A nanobody against a bacterial metallopeptidase, one trial at a time

The target is a metallopeptidase family protein from bacteria.

Target sequence: MEREEFDLIVEQCWNELPEEWKKELEEANISYEIIDLATNEIAAKAGTSPWNLLGLFSGVPKTVRHKGFEPMAFPDRITVFRLPIMSRVFDIENLRKTIKHVLYHEIGHYFGLSEDELRQAQGDPL

Starting nanobody sequence: QVQLQESGGGSVQAGGSLTLSCAASGYTDNEKFIGWFRQAPGKENEGVAAIYRSDGSTTYADSVKGRFTISRDNAKDTVYLRMNSLKPEDTAIYYCASDHADEGSTRSKMYWGQGTQVTVSS

Here is the predicted structure of the unmutated complex.
């Protein structure tokens, strides 16, 4: 699948997020980005390898975020890794479900949810 | 530790048939799927077919539907890809792969075989 088509599907999945989530992410200046593959350094910090990392929240979780101005040089990001995701999907429906799970999971890290809490929250149908 | 070994690759003329085999060992309970991927020269890796562990359901890429059949022999821990009506565009290295979920995470462990060449000449 070409990069442009992948990017469009990610945008569609982002737009399907709950409106209150999108509003809060916008107010926190958190956006998403799409990268083909993580570097070895980034993946190692996430406890995995580049081909096993599908998504990542880079930034300060809400639970430890101070109110007010954030003078960070680098805005917080939710990263979607295209090549690892594409290596696990076989059709468009499977791709959309995978992207949605990645987005929900990484947004959950912004909200400060543990892996156990995310597992429980992601048990709902998409 | 999962290990995957492909066999059955080779050369065939367009319209021909081949069956690939993937012997799996080191099975884990958290397998999500086992299946086949392919990489043609100058192209990105693409999914071909898979069998999901949870319900035994199968999925296929649109480009192979009706021509390829994936099946599994659990007694032998072997997955097969029967490829019929082969076309030159099916020429690729075919990889057996399995994905093992790390529950509730966007981390998973994917295991790959070494690949087997399939060449379809016109």
């Amino acid at each position: 699948m070409e990069r442009e088509e992948f990017d469009l599907i990610v945008e569609q999945c982002w737009n399907e997020l709950p409106e209150e989530w999108k509003k809060e992410l916008e107010e926190a200046n958190i956006s998403y980005e799409i990268i083909d593959l993580a570097t070895n350094e980034i993946a190692a910090k996430a406890g995995t390898s580049p081909w096993n990392l599908l998504g990542l929240f880079s930034g300060v979780p809400k639970t430890v975020r101070h109110k007010g101005f954030e003078p960070m040089a680098f805005p917080d990001r939710i990263t979607v890794f295209r090549l690892p995701i594409m290596s696990r999907v076989f059709d468009i429906e499977n791709l959309r479900k995978t992207i949605k799970h990645v987005l929900y999971h990484e947004i959950g890290h912004y909200f400060g949810l543990s892996e156990d809490e995310l597992r429980q929250a992601q048990g709902d149908p998409l | 530790q999962v290990q995957l070994q492909e066999s059955g690759g080779g050369s065939v003329q367009a319209g021909g048939s081949l069956t690939l085999s993937c012997a799996a060992s080191g099975y884990t309970d958290n397998e999500k799927f086992i299946g086949w991927f392919r990489q043609a020269p100058g192209k990105e890796n693409e999914g071909v077919a898979a069998i999901y562990r949870s319900d035994g359901s199968t999925t296929y890429a649109d480009s192979v539907k009706g021509r390829f059949t994936i099946s599994r022999d659990n007694a032998k821990d072997t997955v097969y890809l029967r490829m019929n009506s082969l076309k030159p565009e099916d020429t690729a290295i075919y990889y057996c792969a399995s994905d093992h979920a790390d529950e509730g995470s966007t981390r998973s462990k994917m295991y790959w075989g070494q690949g087997t060449q399939v060449t379809v000449s016109s």

Every structure and binding effect described here is a computational inference, not a laboratory observation. Residues are numbered sequentially along each chain.

Trial 1 makes a single mutation in CDR3, G104D. If the binder is given G104D, it will likely bind the target better, so D104 joins the working design. G104 offers only a backbone hydrogen bond to the target's H105. D104 hydrogen-bonds to H105 and packs on E115, though its negative charge also sits near E106 and E115. Nearby, the binder's S105 gains hydrogen bonds to H101 and H105, and K32 now packs on L126. A polar, acidic side chain probably suits this histidine-rich patch well enough to outweigh the repulsion.

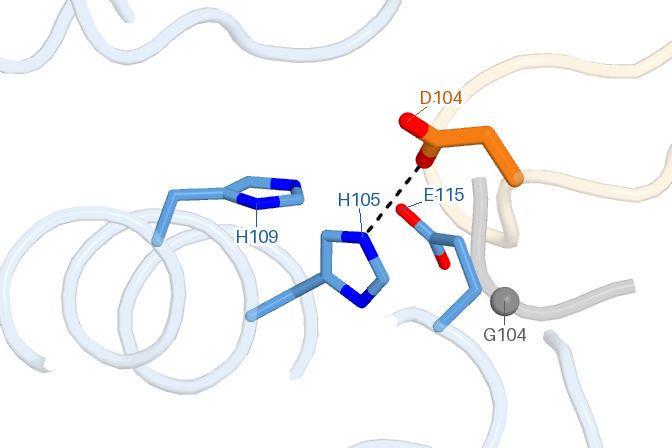
G104D, with the old side chain in gray, the new one in orange and the target's H105, H109 and E115 in blue. In every panel, a dashed line is a polar contact in that particular model; the text counts only contacts that most of the models share.

Trial 2 combines F33Y in CDR1 with A101G and K109R in CDR3. Together they are predicted to weaken binding to the target, and the working design stays as it was. F33 packs on the target's R88 and F90, A101 has no lasting contact, and K109 only grazes N52. The model cannot place the triple mutant with confidence, so there are no new contacts to compare. Tyrosine's added hydroxyl may suit the F90 contact less well than plain phenylalanine, but the trial cannot separate the three changes.

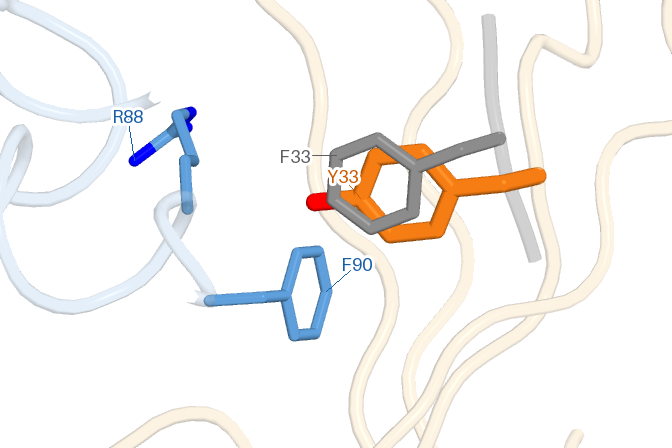
F33Y beside the target's R88 and F90.

Trial 3 tests R107F, alone, in CDR3. Predicted affinity of the binder for the target, with the working design as reference, decreases greatly, and R107 stays. Its side chain hydrogen-bonds to the backbone of the target's A46 and packs on T48 and L53. The model finds no reliable placement for the F107 version. Phenylalanine could still pack, but its side chain can neither hydrogen-bond nor carry a charge, which is the likely reason for the loss.

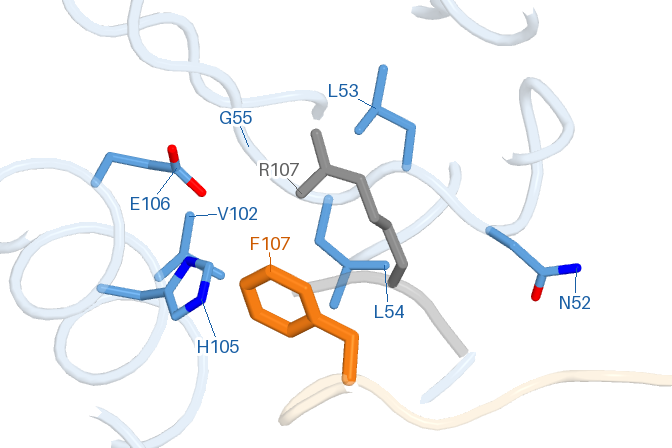
R107F near the target's N52, L53, L54, G55, V102, H105 and E106.

Trial 4 fills a quiet spot in CDR3 with A101F. If the binder is given A101F, it will likely bind the target worse, so A101 is kept. A101 makes no lasting contact, while F101 packs on the target's L126. That gain comes with losses among its neighbors: E103's backbone hydrogen bond to R119, D104's packing on E115 and S105's packing on P125. The bulky ring probably costs more than its one new contact returns.

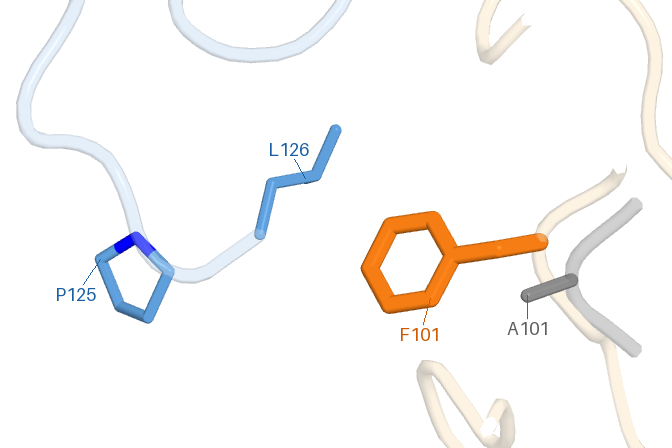
A101F beside the target's P125 and L126.

Trial 5 joins Y52F in CDR2 to S105F and K109L in CDR3. The set is predicted to weaken binding to the target severely, and none of it is carried forward. In the working design, S105 hydrogen-bonds to the target's H101 and H105 and packs on P125, while Y52 and K109 make only marginal contacts. The mutant has no trustworthy pose. Phenylalanine at 105 cannot make the serine's side-chain hydrogen bonds, a plausible part of the loss, though the blame cannot be divided.

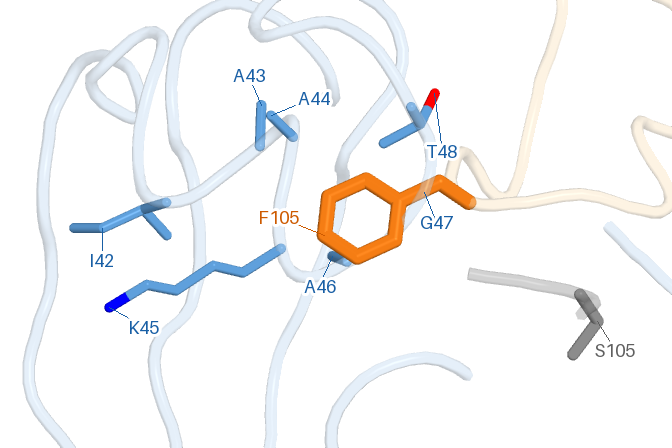
S105F, laid onto the earlier design's pose, with the target's I42, A43, A44, K45, A46, G47 and T48.

Trial 6 makes one change in CDR2, T59N. Affinity for the target, compared with the working design, is predicted to hold about level, and T59 is retained. T59 packs on the target's F90 and hydrogen-bonds to D91; N59 keeps the packing but loses the hydrogen bond. Elsewhere, D104 gains a hydrogen bond to H109, while E103's backbone bond to R119 and S105's packing on P125 disappear. The near tie suggests that the bond to D91 matters little.

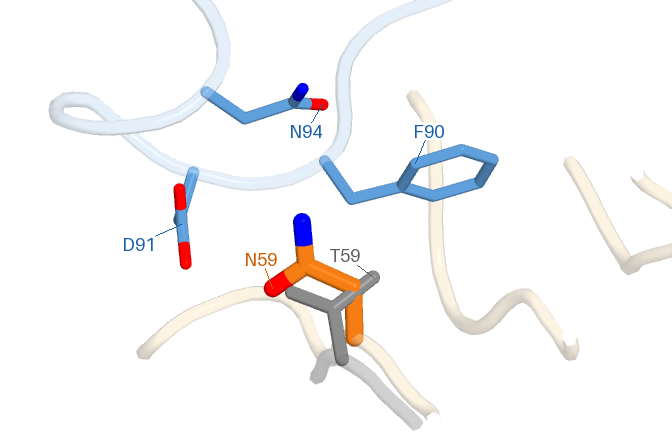
T59N near the target's F90, D91 and N94.

Trial 7 brings together K32I in CDR1 and D104G and S105T in CDR3. If the binder is given all three, it will likely bind the target far worse, so the working design is unchanged. K32 hydrogen-bonds to the backbone of the target's L126 and packs on it, D104 hydrogen-bonds to H105, and S105 bonds to both H101 and H105. No pose of the mutant can be relied on. Reverting D104 alone would restore the starting design, which trails by a smaller margin, so I32, T105 or both probably add to the damage.

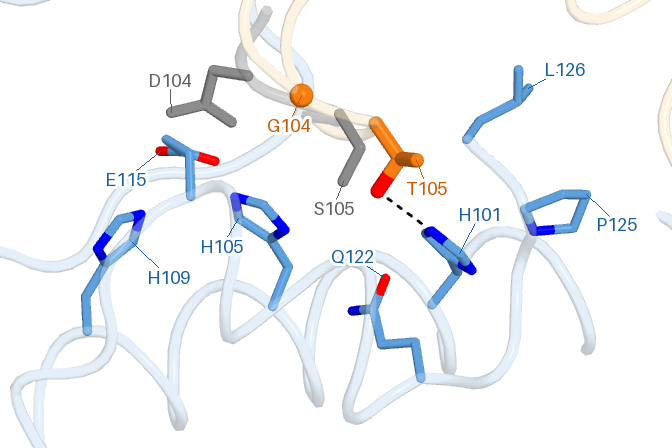
S105T and D104G with the target's H101, H105, H109, E115, Q122, P125 and L126.

Trial 8 tries K32L and F33R in CDR1 with S105W in CDR3. The combination is predicted to weaken binding to the target by a wide margin, and it is set aside. K32 and F33 contact L126 and the R88–F90 pair respectively, and S105 bonds to the two histidines. Again the model offers no dependable pose. R33 would bring positive charge to a place where F33 packs against the target's own R88, a likely liability, but the other two changes may matter as much.

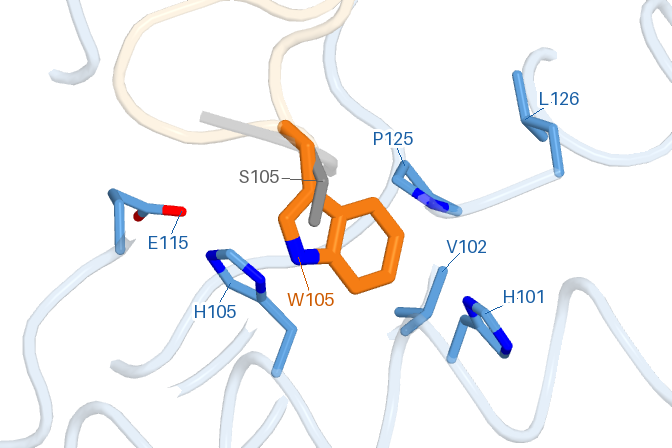
S105W near the target's H101, V102, H105, E115, P125 and L126.

Trial 9 changes three CDR3 residues: S105L, S108R and M110L. Predicted affinity, measured against the working design, falls sharply, and all three original residues stay. S108 shares a backbone-to-backbone hydrogen bond with the target's N52 and also hydrogen-bonds to R88, while M110 packs on S87 and R88. The mutant's placement is uncertain. Arginine at 108 would probably meet repulsion from R88, and leucine at 105 cannot replace serine's side-chain hydrogen bonds; their separate shares are unknown.

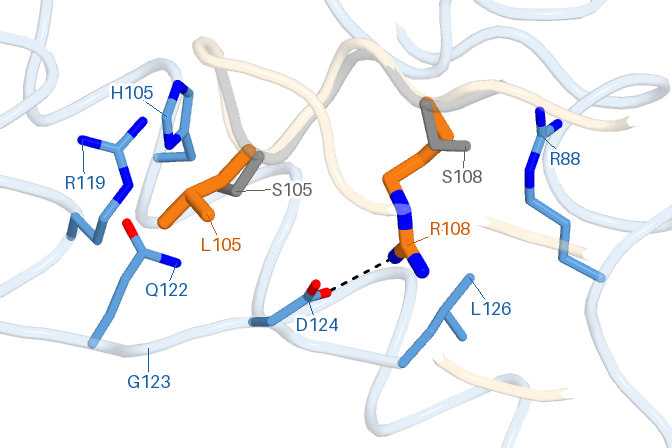
S105L and S108R with the target's R88, H105, R119, Q122, G123, D124 and L126.

Trial 10 alters CDR3 with D99E, R107K and S108E. If the binder is given this trio, it will likely bind the target better, and all three enter the working design. E99 keeps D99's salt bridge with the target's R88. K107 keeps the hydrogen bond to the backbone of A46 and the packing on T48 and L53, adding contact with A46. E108 makes a backbone hydrogen bond to R88 but gives up the one S108 shared with N52. The extra negative charge near R88 may help, though no single mutation can claim the gain.

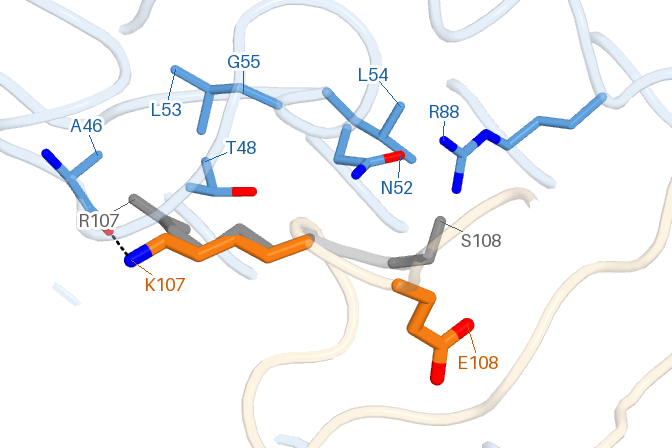
R107K and S108E with the target's A46, T48, N52, L53, L54, G55 and R88.

Trial 11 combines S105D, T106G and E108T, all in CDR3. Together they are predicted to weaken binding to the target drastically, and the working design holds. T106 is well connected: it pairs backbone to backbone with the target's L54, packs on V102 and H105, and hydrogen-bonds to E106. The mutant has no convincing pose. Glycine has no side chain to supply the packing or the bond to E106, a likely weakness, but D105 and T108 change at the same time.

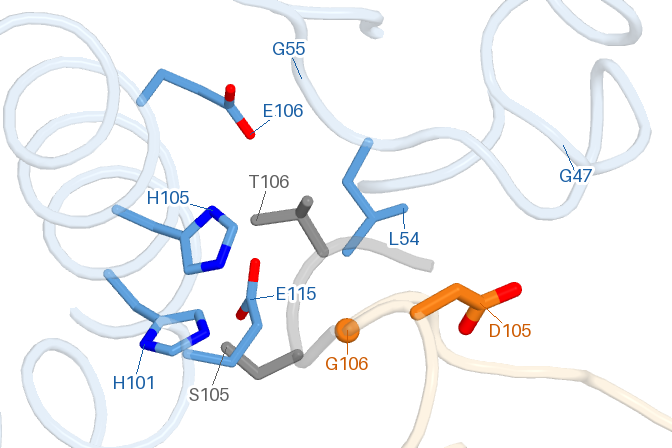
T106G and S105D, laid onto the earlier design's pose, with the target's G47, L54, G55, H101, H105, E106 and E115.

Trial 12 revisits those three positions with S105Q, T106I and E108G. Predicted affinity for the target, relative to the working design, drops heavily, and nothing is adopted. The contacts at stake are the same: S105 with H101, T106 with L54, V102, H105 and E106, and E108's backbone with R88. The model cannot settle on a pose. Isoleucine at 106 could pack but could not hydrogen-bond to E106 through its side chain, which may explain part of the loss.

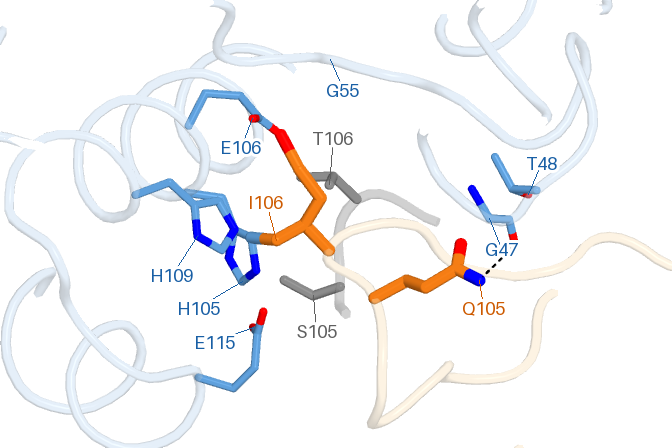
T106I and S105Q with the target's G47, T48, G55, H105, E106, H109 and E115.

Trial 13 isolates one CDR3 position with K107R. If the binder is given K107R, it will likely bind the target far worse, so K107 remains. R107 loses the hydrogen bond to A46's backbone and the packing on A46, but bonds to the backbone of G55, forms a salt bridge with E106 and still packs on T48 and L53. D104 also gains packing on H105. These contacts do not explain so large a drop.

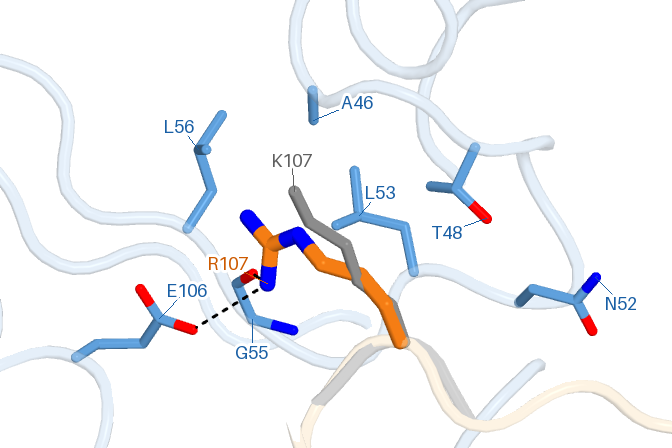
K107R with the target's A46, T48, N52, L53, G55, L56 and E106.

Trial 14 pairs T59V in CDR2 with T106S and E108T in CDR3. The set is predicted to strengthen binding to the target, and it becomes part of the working design. V59 still packs on F90. S106 bonds backbone to backbone with L54 and G55 and hydrogen-bonds to H105 and E106. T108 regains a backbone pairing with N52 and packs on N52 and L54. Some contacts by K107 and M110 are lost. Serine's small, polar side chain probably suits position 106, but the gain belongs to the set.

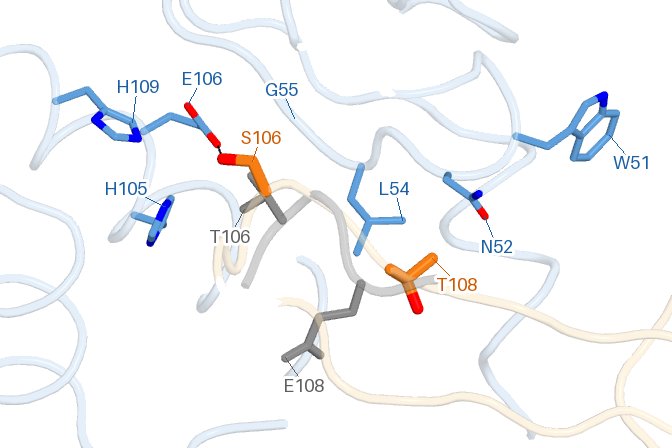
T106S and E108T with the target's W51, N52, L54, G55, H105, E106 and H109.

Trial 15 puts K32I in CDR1 together with E99D and E103Y in CDR3. Predicted affinity, with the working design as reference, decreases greatly, and the three are dropped. I32 loses K32's packing on L126, while D99 keeps both the packing and the salt bridge with R88. Y103 gains a backbone hydrogen bond to R119. Farther away, E44 loses its salt bridge with R82 and F37 its packing on R88. Those losses may contribute, but the contacts do not show which mutation is responsible.

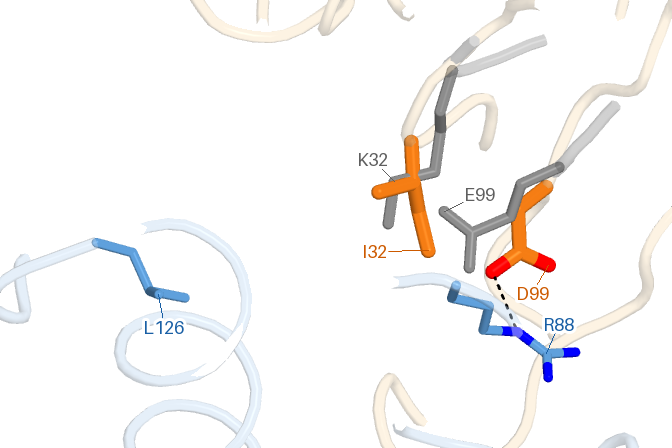
E99D and K32I beside the target's R88 and L126.

Trial 16 joins Y52R in CDR2 to E99Q and S105D in CDR3. If the binder is given these mutations, it will likely bind the target far worse, and the working design is kept. E99 packs on R88 and forms a salt bridge with it, S105 packs on H101 and H105, and Y52 only brushes F90 and N94. The mutant's pose is not reliable. Glutamine has no charge with which to keep the salt bridge, a likely cost, though the other changes could also hurt.

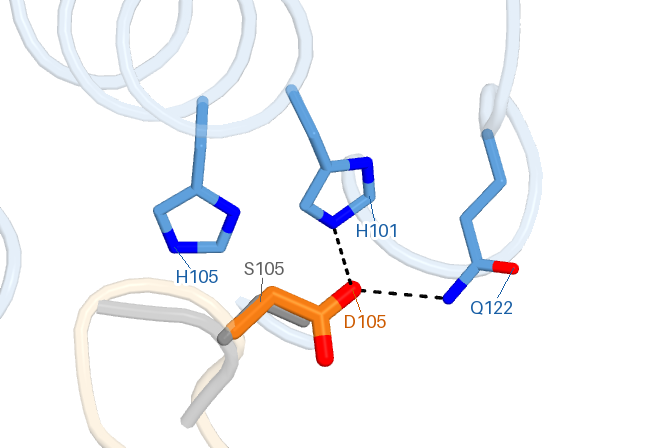
S105D with the target's H101, H105 and Q122.

The best design overall is the one formed in trial 14, predicted to bind far better than the start. It differs by T59V, D99E, G104D, T106S, R107K and S108T.

Final nanobody sequence: QVQLQESGGGSVQAGGSLTLSCAASGYTDNEKFIGWFRQAPGKENEGVAAIYRSDGSTVYADSVKGRFTISRDNAKDTVYLRMNSLKPEDTAIYYCASEHADEDSSKTKMYWGQGTQVTVSS

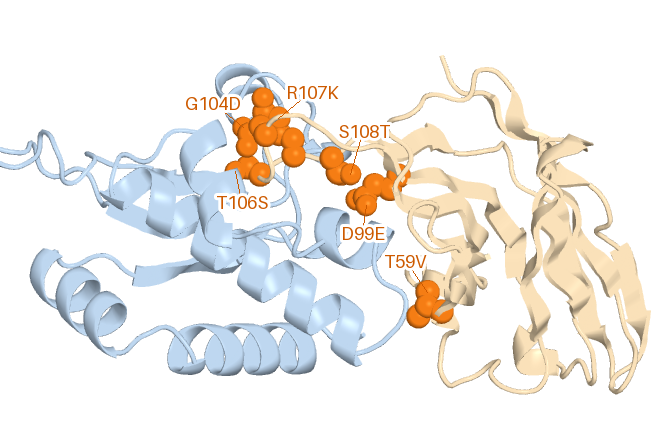
The whole final complex, with the target in pale blue, the binder in pale orange and the side chains that differ from the start as orange spheres.

What does this target want from a binder? The predictions favor a CDR3 that is mostly polar, with charges matched to their partners. Position 104 gives the clearest lesson: aspartate beats glycine on its own, beside H105. Position 107 wants lysine in the final setting; phenylalanine fails alone, and arginine, though present in the early designs, fails once its neighbors have changed. Position 99 should carry a negative charge facing R88. Glutamate is in the best design, aspartate also makes the salt bridge, and neutral glutamine appears only in a losing set.

Small, polar residues look safest at 105 and 106. Serine serves at both, and threonine also works at 106, but every replacement of S105 came in a losing combination, so that advice is tentative. At 108, threonine is in the best design, yet it also appears in a losing set, so its value may depend on its neighbors. Position 101 favors small alanine over bulky phenylalanine.

Around F90, the predictions favor keeping F33 aromatic and without a hydroxyl, though its alternatives were never tested alone. Position 59 is forgiving: threonine and asparagine come out about even, and valine sits in the best design. K32 seems worth keeping beside L126, since its greasy replacements appear only in losing sets. Above all, avoid adding positive charge near R88, or trading a hydrogen-bonding side chain for a greasy one just to gain contact.